# A nanobody interface on a bacterial transposase

This site on a bacterial transposase mixes nonpolar side chains with charged groups and exposed backbone, spread over a helix end, a strand and neighbouring loops. A binder must cover the nonpolar surface while replacing the hydrogen bonds that buried polar groups would otherwise make with water.

Target sequence: MSKVFRVTPKRVKKTNGTVLTPEMEVTVTTQQHTTDPFYNGAKEIKEAYMRLYGFDYQKACCSKNDFEFKKLD

Starting nanobody (VHH) sequence: EVQLVESGGGLVKPGGSLRLSCAASGFTVSRNVMAWFRQAPGKEREFVSKIDEKGSTNYADSVKGRFTISRDNAKNSLYLQMNSLRAEDTAVYYCARLEYSGKRLTIIWGQGTLVTVSS

Folding the sequences together gives this model.
Amino acid sequence: MSKVFRVTPKRVKKTNGTVLTPEMEVTVTTQQHTTDPFYNGAKEIKEAYMRLYGFDYQKACCSKNDFEFKKLD
Amino acid sequence: EVQLVESGGGLVKPGGSLRLSCAASGFTVSRNVMAWFRQAPGKEREFVSKIDEKGSTNYADSVKGRFTISRDNAKNSLYLQMNSLRAEDTAVYYCARLEYSGKRLTIIWGQGTLVTVSS
Repeated sequence: MSKVFRVTPKRVKKTNGTVLTPEMEVTVTTQQHTTDPFYNGAKEIKEAYMRLYGFDYQKACCSKNDFEFKKLD
Repeated sequence: EVQLVESGGGLVKPGGSLRLSCAASGFTVSRNVMAWFRQAPGKEREFVSKIDEKGSTNYADSVKGRFTISRDNAKNSLYLQMNSLRAEDTAVYYCARLEYSGKRLTIIWGQGTLVTVSS
């Protein structure tokens, strides 16, 4: 059962004064079992990006399509 | 050589204030994305605040309204004014330069300064 995912940006994205680069990975633990870590509005992913990089996922207009992900468990 | 040296940490009671300073050498603060991060005991390092080349600021939700990032171009220095301090703010605070080059993010770290908020 998957709860842990590595999330990796596919490309450089510059939006609304934000910068996202492919090197800016995050690892997230979801609150429930899922095959898709972007469930529930990508809450864990948004929080991880702000905490690790100061990156505002919502201001950057990010969506699932901007990322690759891999289950780790 | 690029160097960042933090100062101003110390012991303060809850509700108190501190001002952290970061002296930069080897580059110009106002031409770079500068940030503060912190690391509490037993936790991962986390973002606190940043200021970009245009002076636009961003804050972690946990510090919004209490902390203010600023810079002084004449002194080539970065500051963090911390007000209404809480026990949860106890951490080593790091000055950082965020360098975005091509597909890479490089973070240059200072040595850190300890802030302890305790009764």

All structures and binding effects are computed rather than measured. Numbering is sequential along each chain and follows no antibody scheme.

In the starting binder, framework Glu46 rests on target Arg51. Binder Phe47 covers target Met50, Arg51 and Gly54 and shares a backbone hydrogen bond with that arginine, while Lys50 of CDR2 bonds to the backbone of target Gly54. In CDR3, Tyr100, Lys103 and Arg104 meet target Val19, Pro22 and Glu23, respectively. Binder Leu105 lies against target Met24 and Tyr53 and bonds through its backbone to target Glu23.

Each design is built on the template, the best binder so far, and its mutations are carried forward only if it replaces that template.

## CDR3 and adjacent CDR2

Design 1 changes binder Tyr100 to Ile and Arg104 to Asp, where the original residues contact target Val19 and Glu23. When these mutations enter the binder, predicted affinity falls sharply. No reliable bound arrangement emerges. Loss of the aromatic ring and repulsion between the aspartate and target Glu23 are both plausible causes.

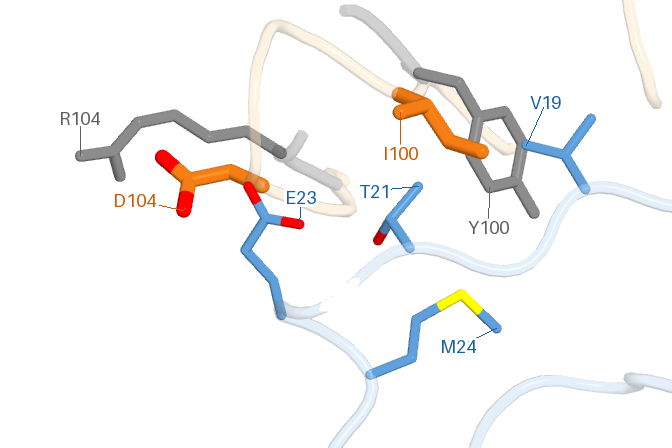
Binder Tyr100 to Ile and Arg104 to Asp, with old side chains in gray, new ones in orange, and target Val19, Thr21, Glu23 and Met24 in blue. These views use one predicted model apiece and draw its polar contacts as dashes; the description keeps to bonds found in a majority of the models.

Design 2 changes binder Leu98, which grazes target Tyr53, to Tyr, and Lys103, which rests on target Pro22, to Arg. The variant is predicted to be affinity-enhancing and becomes the template. Tyr98 hydrogen-bonds to the backbone of target Tyr53 and Arg103 keeps the proline contact, although binder Leu105 loses its packing against target Tyr53. The new bond, which a leucine side chain cannot make, may explain the gain, but neither mutation is tested alone.

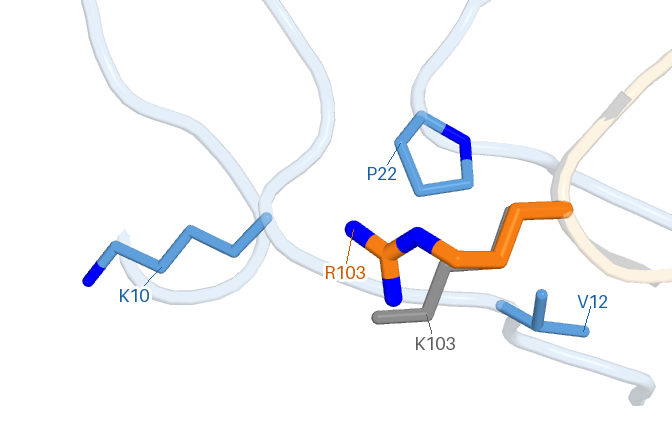
Binder Lys103 to Arg beside target Lys10, Val12 and Pro22.

Design 3 changes binder Asp52, which has no stable target contact, to Asn, and Arg104, salt-bridged to target Glu23, to Ser. Against the template, its computed binding is judged better, and both mutations are retained. Asn52 brushes target Gly17, Ser104 lies against target Glu23, and binder Tyr98 gains packing on target Tyr53. The salt bridge therefore appears dispensable in this combination.

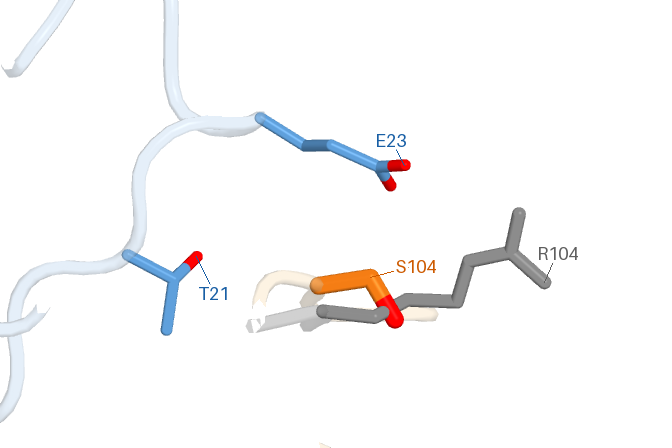
Binder Arg104 to Ser beside target Thr21 and Glu23.

Design 4 changes binder Glu99, which makes no persistent contact with the target, to Ile. The resulting binder is predicted to engage the target more tightly than the template does, and replaces it. Ile99 also lacks a steady partner, so contacts do not explain the gain; charge removal or an effect on loop shape might.

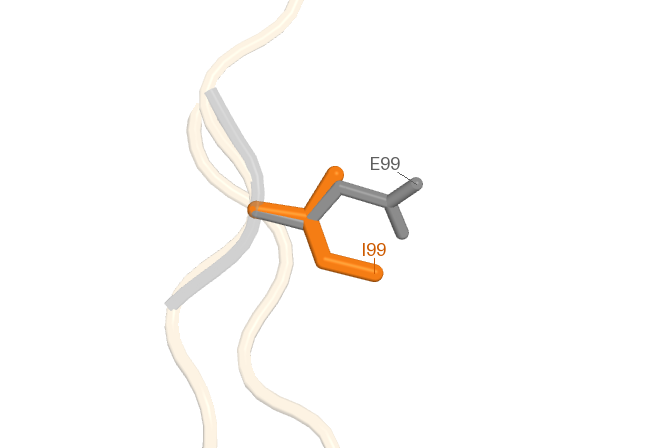
Binder Glu99 to Ile, with no target residue near enough to draw.

Design 5 changes binder Arg103 to Leu and Ile107 to Lys. The arginine rests on target Pro22 and shares a backbone hydrogen bond with target Glu23, while the isoleucine skims target Leu52. The predicted outcome, relative to the template, is a large loss. The binder cannot be placed with confidence, perhaps because it gives up the arginine or brings a charge near a nonpolar side chain.

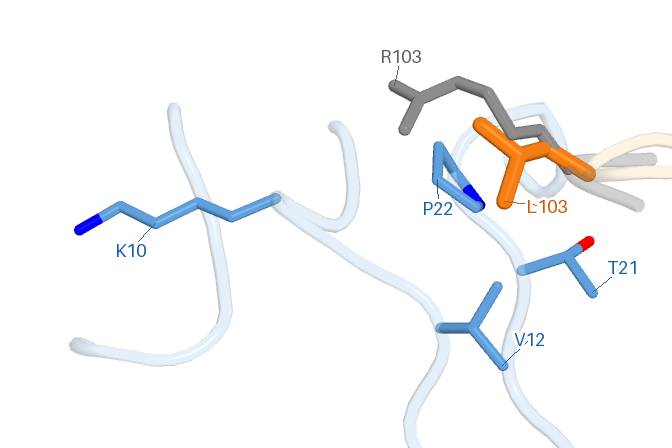
Binder Arg103 to Leu, overlaid on the earlier design's pose, with target Lys10, Val12, Thr21 and Pro22.

Design 6 changes binder Tyr100, the partner of target Val19, to Arg. With this single mutation in the binder, predicted affinity drops steeply. No dependable complex is obtained. The valine probably favors a broad aromatic face over a flexible, charged side chain.

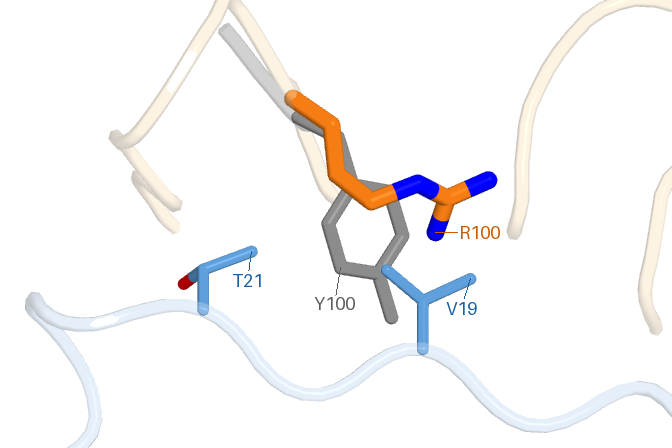
Binder Tyr100 to Arg beside target Val19 and Thr21.

Design 7 changes binder Tyr98, bonded to the backbone of target Tyr53, to Trp, and Gly102, lightly touching target Val12 and Thr21, to His. The variant is computed to be strongly affinity-lowering. Trp98 leans on target Tyr53 without the hydrogen bond, and His102 only grazes target Val12. Binder Asn58 gains a bond to the backbone of target Gly54, but binder Arg103 loses its backbone bond. A larger ring may be a poor substitute for the tyrosine hydroxyl, and replacing glycine may strain the loop.

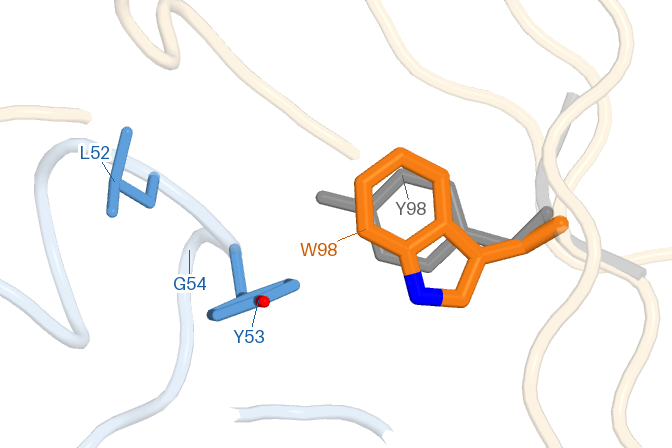
Binder Tyr98 to Trp beside target Leu52, Tyr53 and Gly54.

Design 8 alters the same contacts by changing binder Tyr98 to Val and Gly102 to Leu. Its modelled binding is judged far worse than the template's, and its position on the target is uncertain. Valine has neither the reach nor the hydroxyl of tyrosine, though the lost glycine could again contribute.

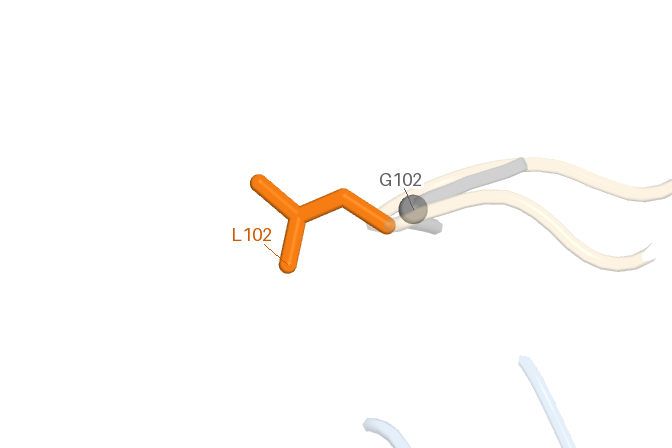
Binder Gly102 to Leu, with no target residue within drawing distance.

Design 9 changes binder Arg103 to Tyr, Ser104 to His and Ile107 to Tyr, at positions meeting target Pro22, Glu23 and, marginally, Leu52. This binder is expected to engage the target much less tightly than the template does. Tyr103 adds a backbone hydrogen bond with target Thr21, His104 bonds to target Glu23, and Tyr107 brushes target Leu52 and Tyr53. However, binder Phe37 loses the packing on target Leu52 that it has in the template, suggesting that the local bonds come at a cost to the overall fit.

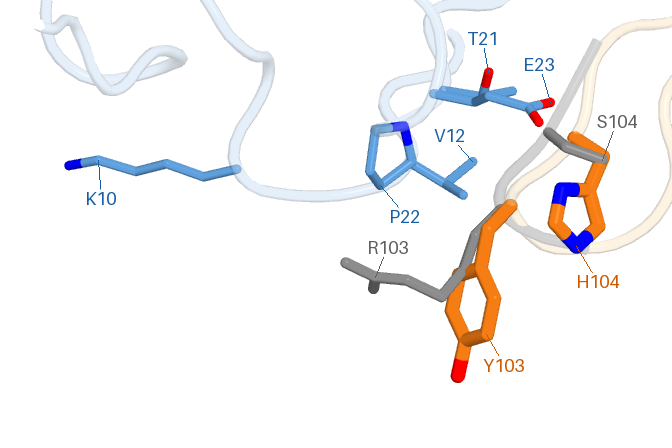
Binder Arg103 to Tyr and Ser104 to His with target Lys10, Val12, Thr21, Pro22 and Glu23.

Design 10 changes binder Tyr98, bonded to target Tyr53, to Arg, and Ser104, against target Glu23, to Met. The computed outcome is a heavy loss relative to the template, with no trustworthy binding geometry. Arginine can donate hydrogen bonds, but its charge and flexibility may suit this position poorly.

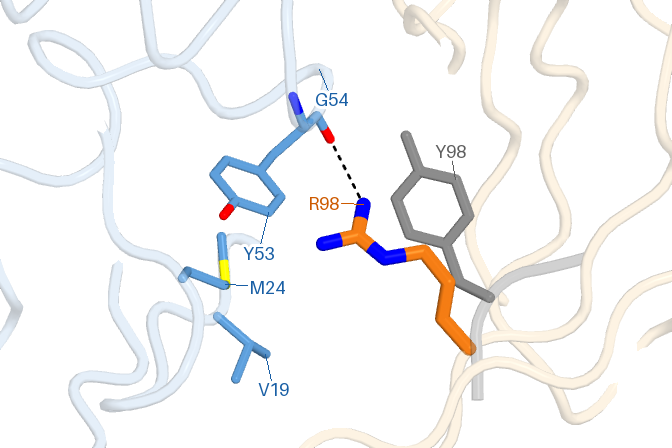
Binder Tyr98 to Arg with target Val19, Met24, Tyr53 and Gly54.

## CDR2 and the helix end, with accompanying CDR3 positions

Design 11 changes binder Asn58, which skims target Met50, Gly54 and Asp56, to Ile, and Ser104, against target Glu23, to Gln. When both are introduced, predicted affinity falls. Ile58 settles against target Met50 and Gln104 keeps the glutamate contact, but binder Arg103 loses its backbone bond to target Glu23. That loss may outweigh the added nonpolar packing.

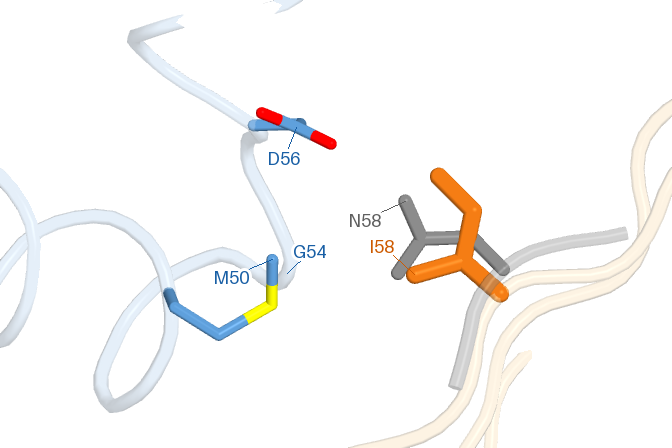
Binder Asn58 to Ile beside target Met50, Gly54 and Asp56.

Design 12 changes binder Lys54 to Ser, Ser56 to Asp and Asn58 to Thr. The lysine has no stable partner, the serine grazes target Lys59, and the asparagine skims target Met50, Gly54 and Asp56. The variant is modelled as affinity-enhancing and becomes the template. Thr58 rests on target Met50, whereas binder Ser54 and Asp56 make no lasting contact. The threonine methyl group plausibly suits methionine, although the more negative charge of CDR2 could also matter.

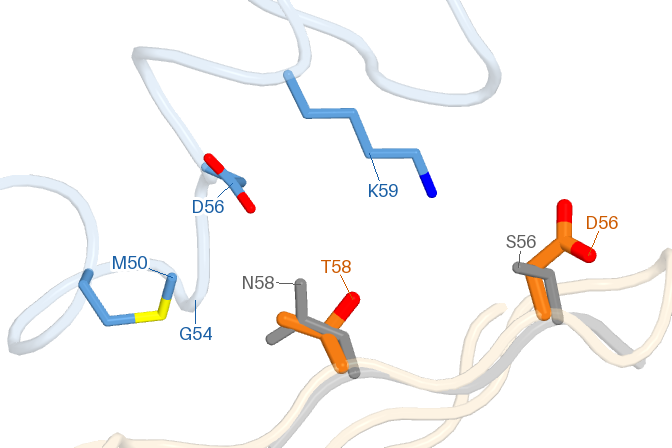
Binder Asn58 to Thr and Ser56 to Asp with target Met50, Gly54, Asp56 and Lys59.

Design 13 changes binder Thr58, on target Met50, to Val; Tyr59, without a steady contact, to Leu; and Tyr100, on target Val19, to Ala. Against the template, its predicted binding is judged far worse. Val58 preserves the methionine contact, but Ala100 hardly reaches target Val19, and binder Phe37 parts from target Leu52. Removal of the ring at position 100 is the likeliest cause, in keeping with design 6.

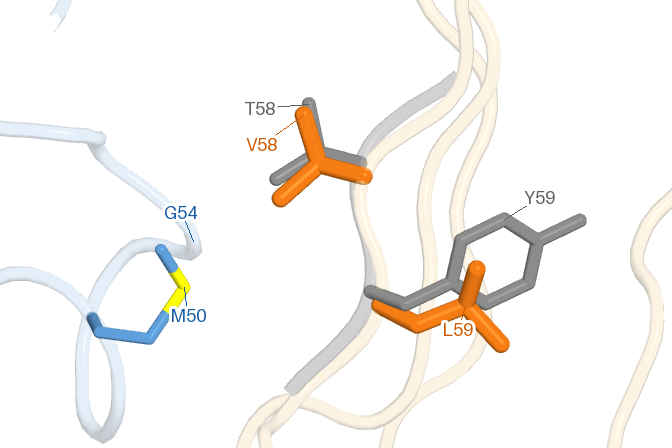
Binder Thr58 to Val and Tyr59 to Leu beside target Met50 and Gly54.

Design 14 changes binder Asn52, which brushes target Gly17, to Ser, and Tyr100, on target Val19, to Asn. This binder is predicted to hold the target far less tightly than the template does. Ser52 has no stable contact, and Asn100 only grazes target Val19 and Thr21. Binder Phe37 and Arg103 lose their packing, and the latter its backbone bond, so the tyrosine may help to seat the wider interface.

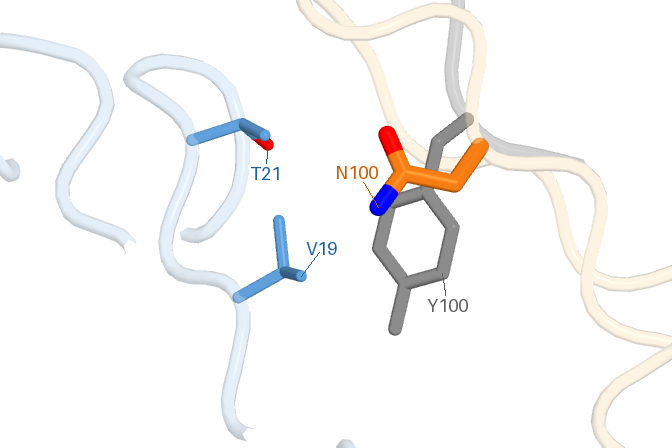
Binder Tyr100 to Asn beside target Val19 and Thr21.

## CDR3 and the target loop around Pro22

Design 15 changes binder Tyr98, bonded to target Tyr53, to Thr, and Arg103, which engages target Pro22 and Glu23, to Glu. Compared with the template, the predicted outcome is a large loss. The bound arrangement is unresolved. Threonine is probably too short to make the tyrosine's bond, and the glutamate may be repelled by target Glu23.

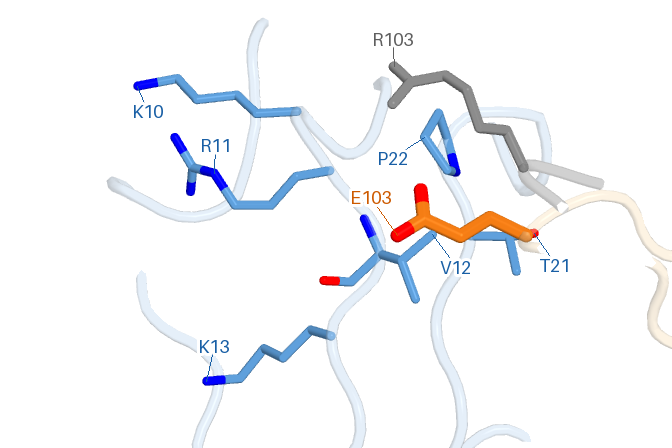
Binder Arg103 to Glu, overlaid on the earlier design's pose, with target Lys10, Arg11, Val12, Lys13, Thr21 and Pro22.

Design 16 changes binder Tyr98 to Asn, Arg103 to Ser and Ser104 to Leu, replacing partners of target Tyr53, Pro22 and Glu23. With these in the binder, computed affinity falls steeply, and no convincing complex results. Shortening two contacting side chains could be responsible, but the effects cannot be separated.

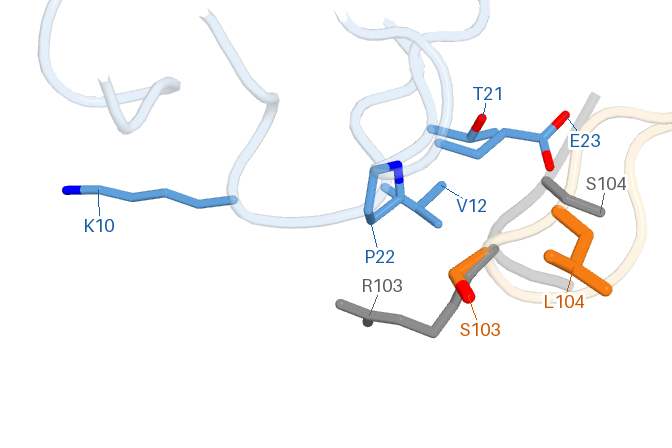
Binder Arg103 to Ser and Ser104 to Leu with target Lys10, Val12, Thr21, Pro22 and Glu23.

Design 17 changes binder Tyr100 to Lys, Arg103 to Lys and Ser104 to Asn, at contacts with target Val19, Pro22 and Glu23. The variant is predicted to be strongly affinity-lowering. Lys103 and Asn104 retain their packing, but Lys100 scarcely meets target Val19. A backbone bond to target Glu23 now comes from binder Leu105 instead of position 103, and binder Phe37 leaves target Leu52. The missing aromatic ring is again the leading explanation.

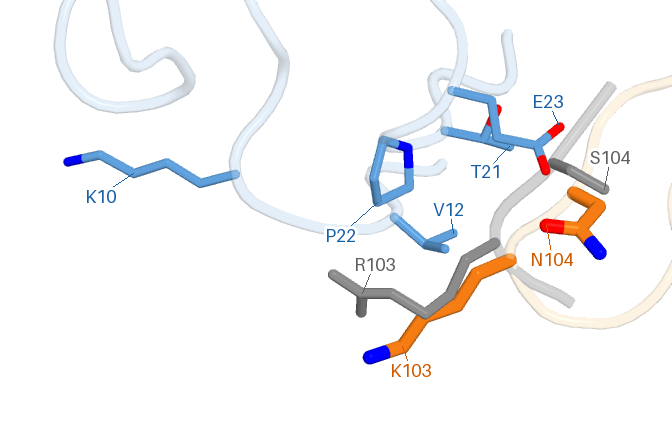
Binder Arg103 to Lys and Ser104 to Asn with target Lys10, Val12, Thr21, Pro22 and Glu23.

Design 18 changes binder Arg103 to Glu and Ser104 to Arg, where the existing residues engage target Pro22 and Glu23. Its computed binding is judged worse than the template's. Glu103 lies against target Val12 and Pro22 but lacks the backbone bond, while Arg104 restores the salt bridge to target Glu23. The ion pair apparently does not compensate for the change at position 103.

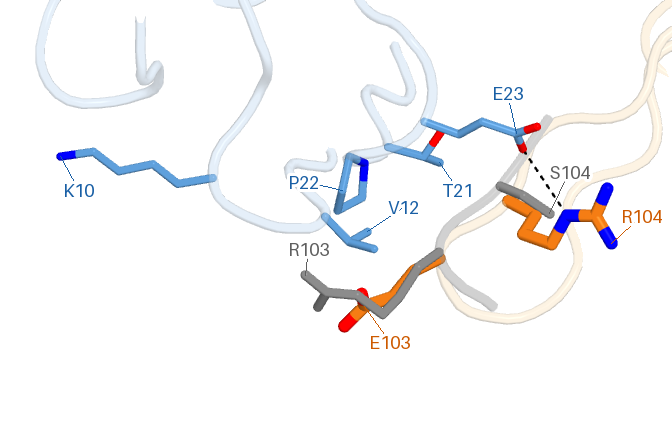
Binder Arg103 to Glu and Ser104 to Arg with target Lys10, Val12, Thr21, Pro22 and Glu23.

## The complete interface

Design 12 is the best overall, with a confidently modelled interface and far better predicted binding than the starting nanobody. It carries Asp52 to Asn, Lys54 to Ser, Ser56 to Asp, Asn58 to Thr, Leu98 to Tyr, Glu99 to Ile, Lys103 to Arg and Arg104 to Ser.

Final sequence: EVQLVESGGGLVKPGGSLRLSCAASGFTVSRNVMAWFRQAPGKEREFVSKINESGDTTYADSVKGRFTISRDNAKNSLYLQMNSLRAEDTAVYYCARYIYSGRSLTIIWGQGTLVTVSS

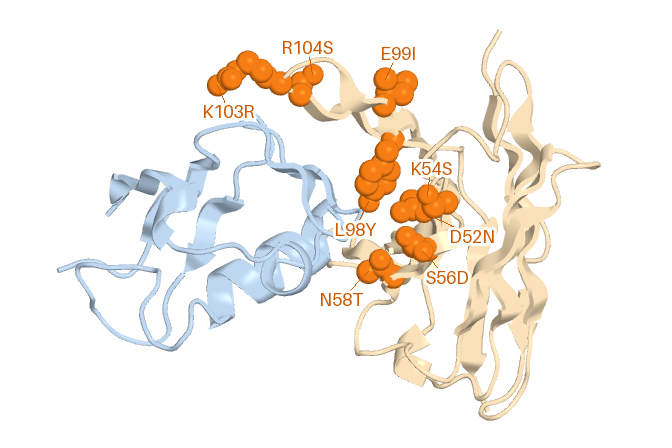
The final complex, with the target in pale blue, the binder in pale orange and side chains that differ from the start as orange spheres.

The predictions favor two tyrosines in the binder's CDR3: Tyr98 to hydrogen-bond with the backbone of target Tyr53, and Tyr100 to cover target Val19. Every design that replaces either fares much worse, although only Tyr100 to Arg is tested alone. Along target Pro22, Glu23 and Met24, the favored binder residues are Arg103 with its backbone bond intact, a small Ser104 and a nonpolar Leu105. Ile is preferred to Glu at binder position 99, despite making no steady contact.

Around the helix end, the favored binder sets Thr58 on target Met50 and Phe37 on target Leu52. Binder Glu46, Phe47 and Lys50 complete this patch, though, like Phe37 and Leu105, they are never varied. The predictions argue against removing either tyrosine and, more tentatively, against bulk at position 102, an acidic residue at 103, or new local contacts gained at the expense of framework packing and backbone hydrogen bonds.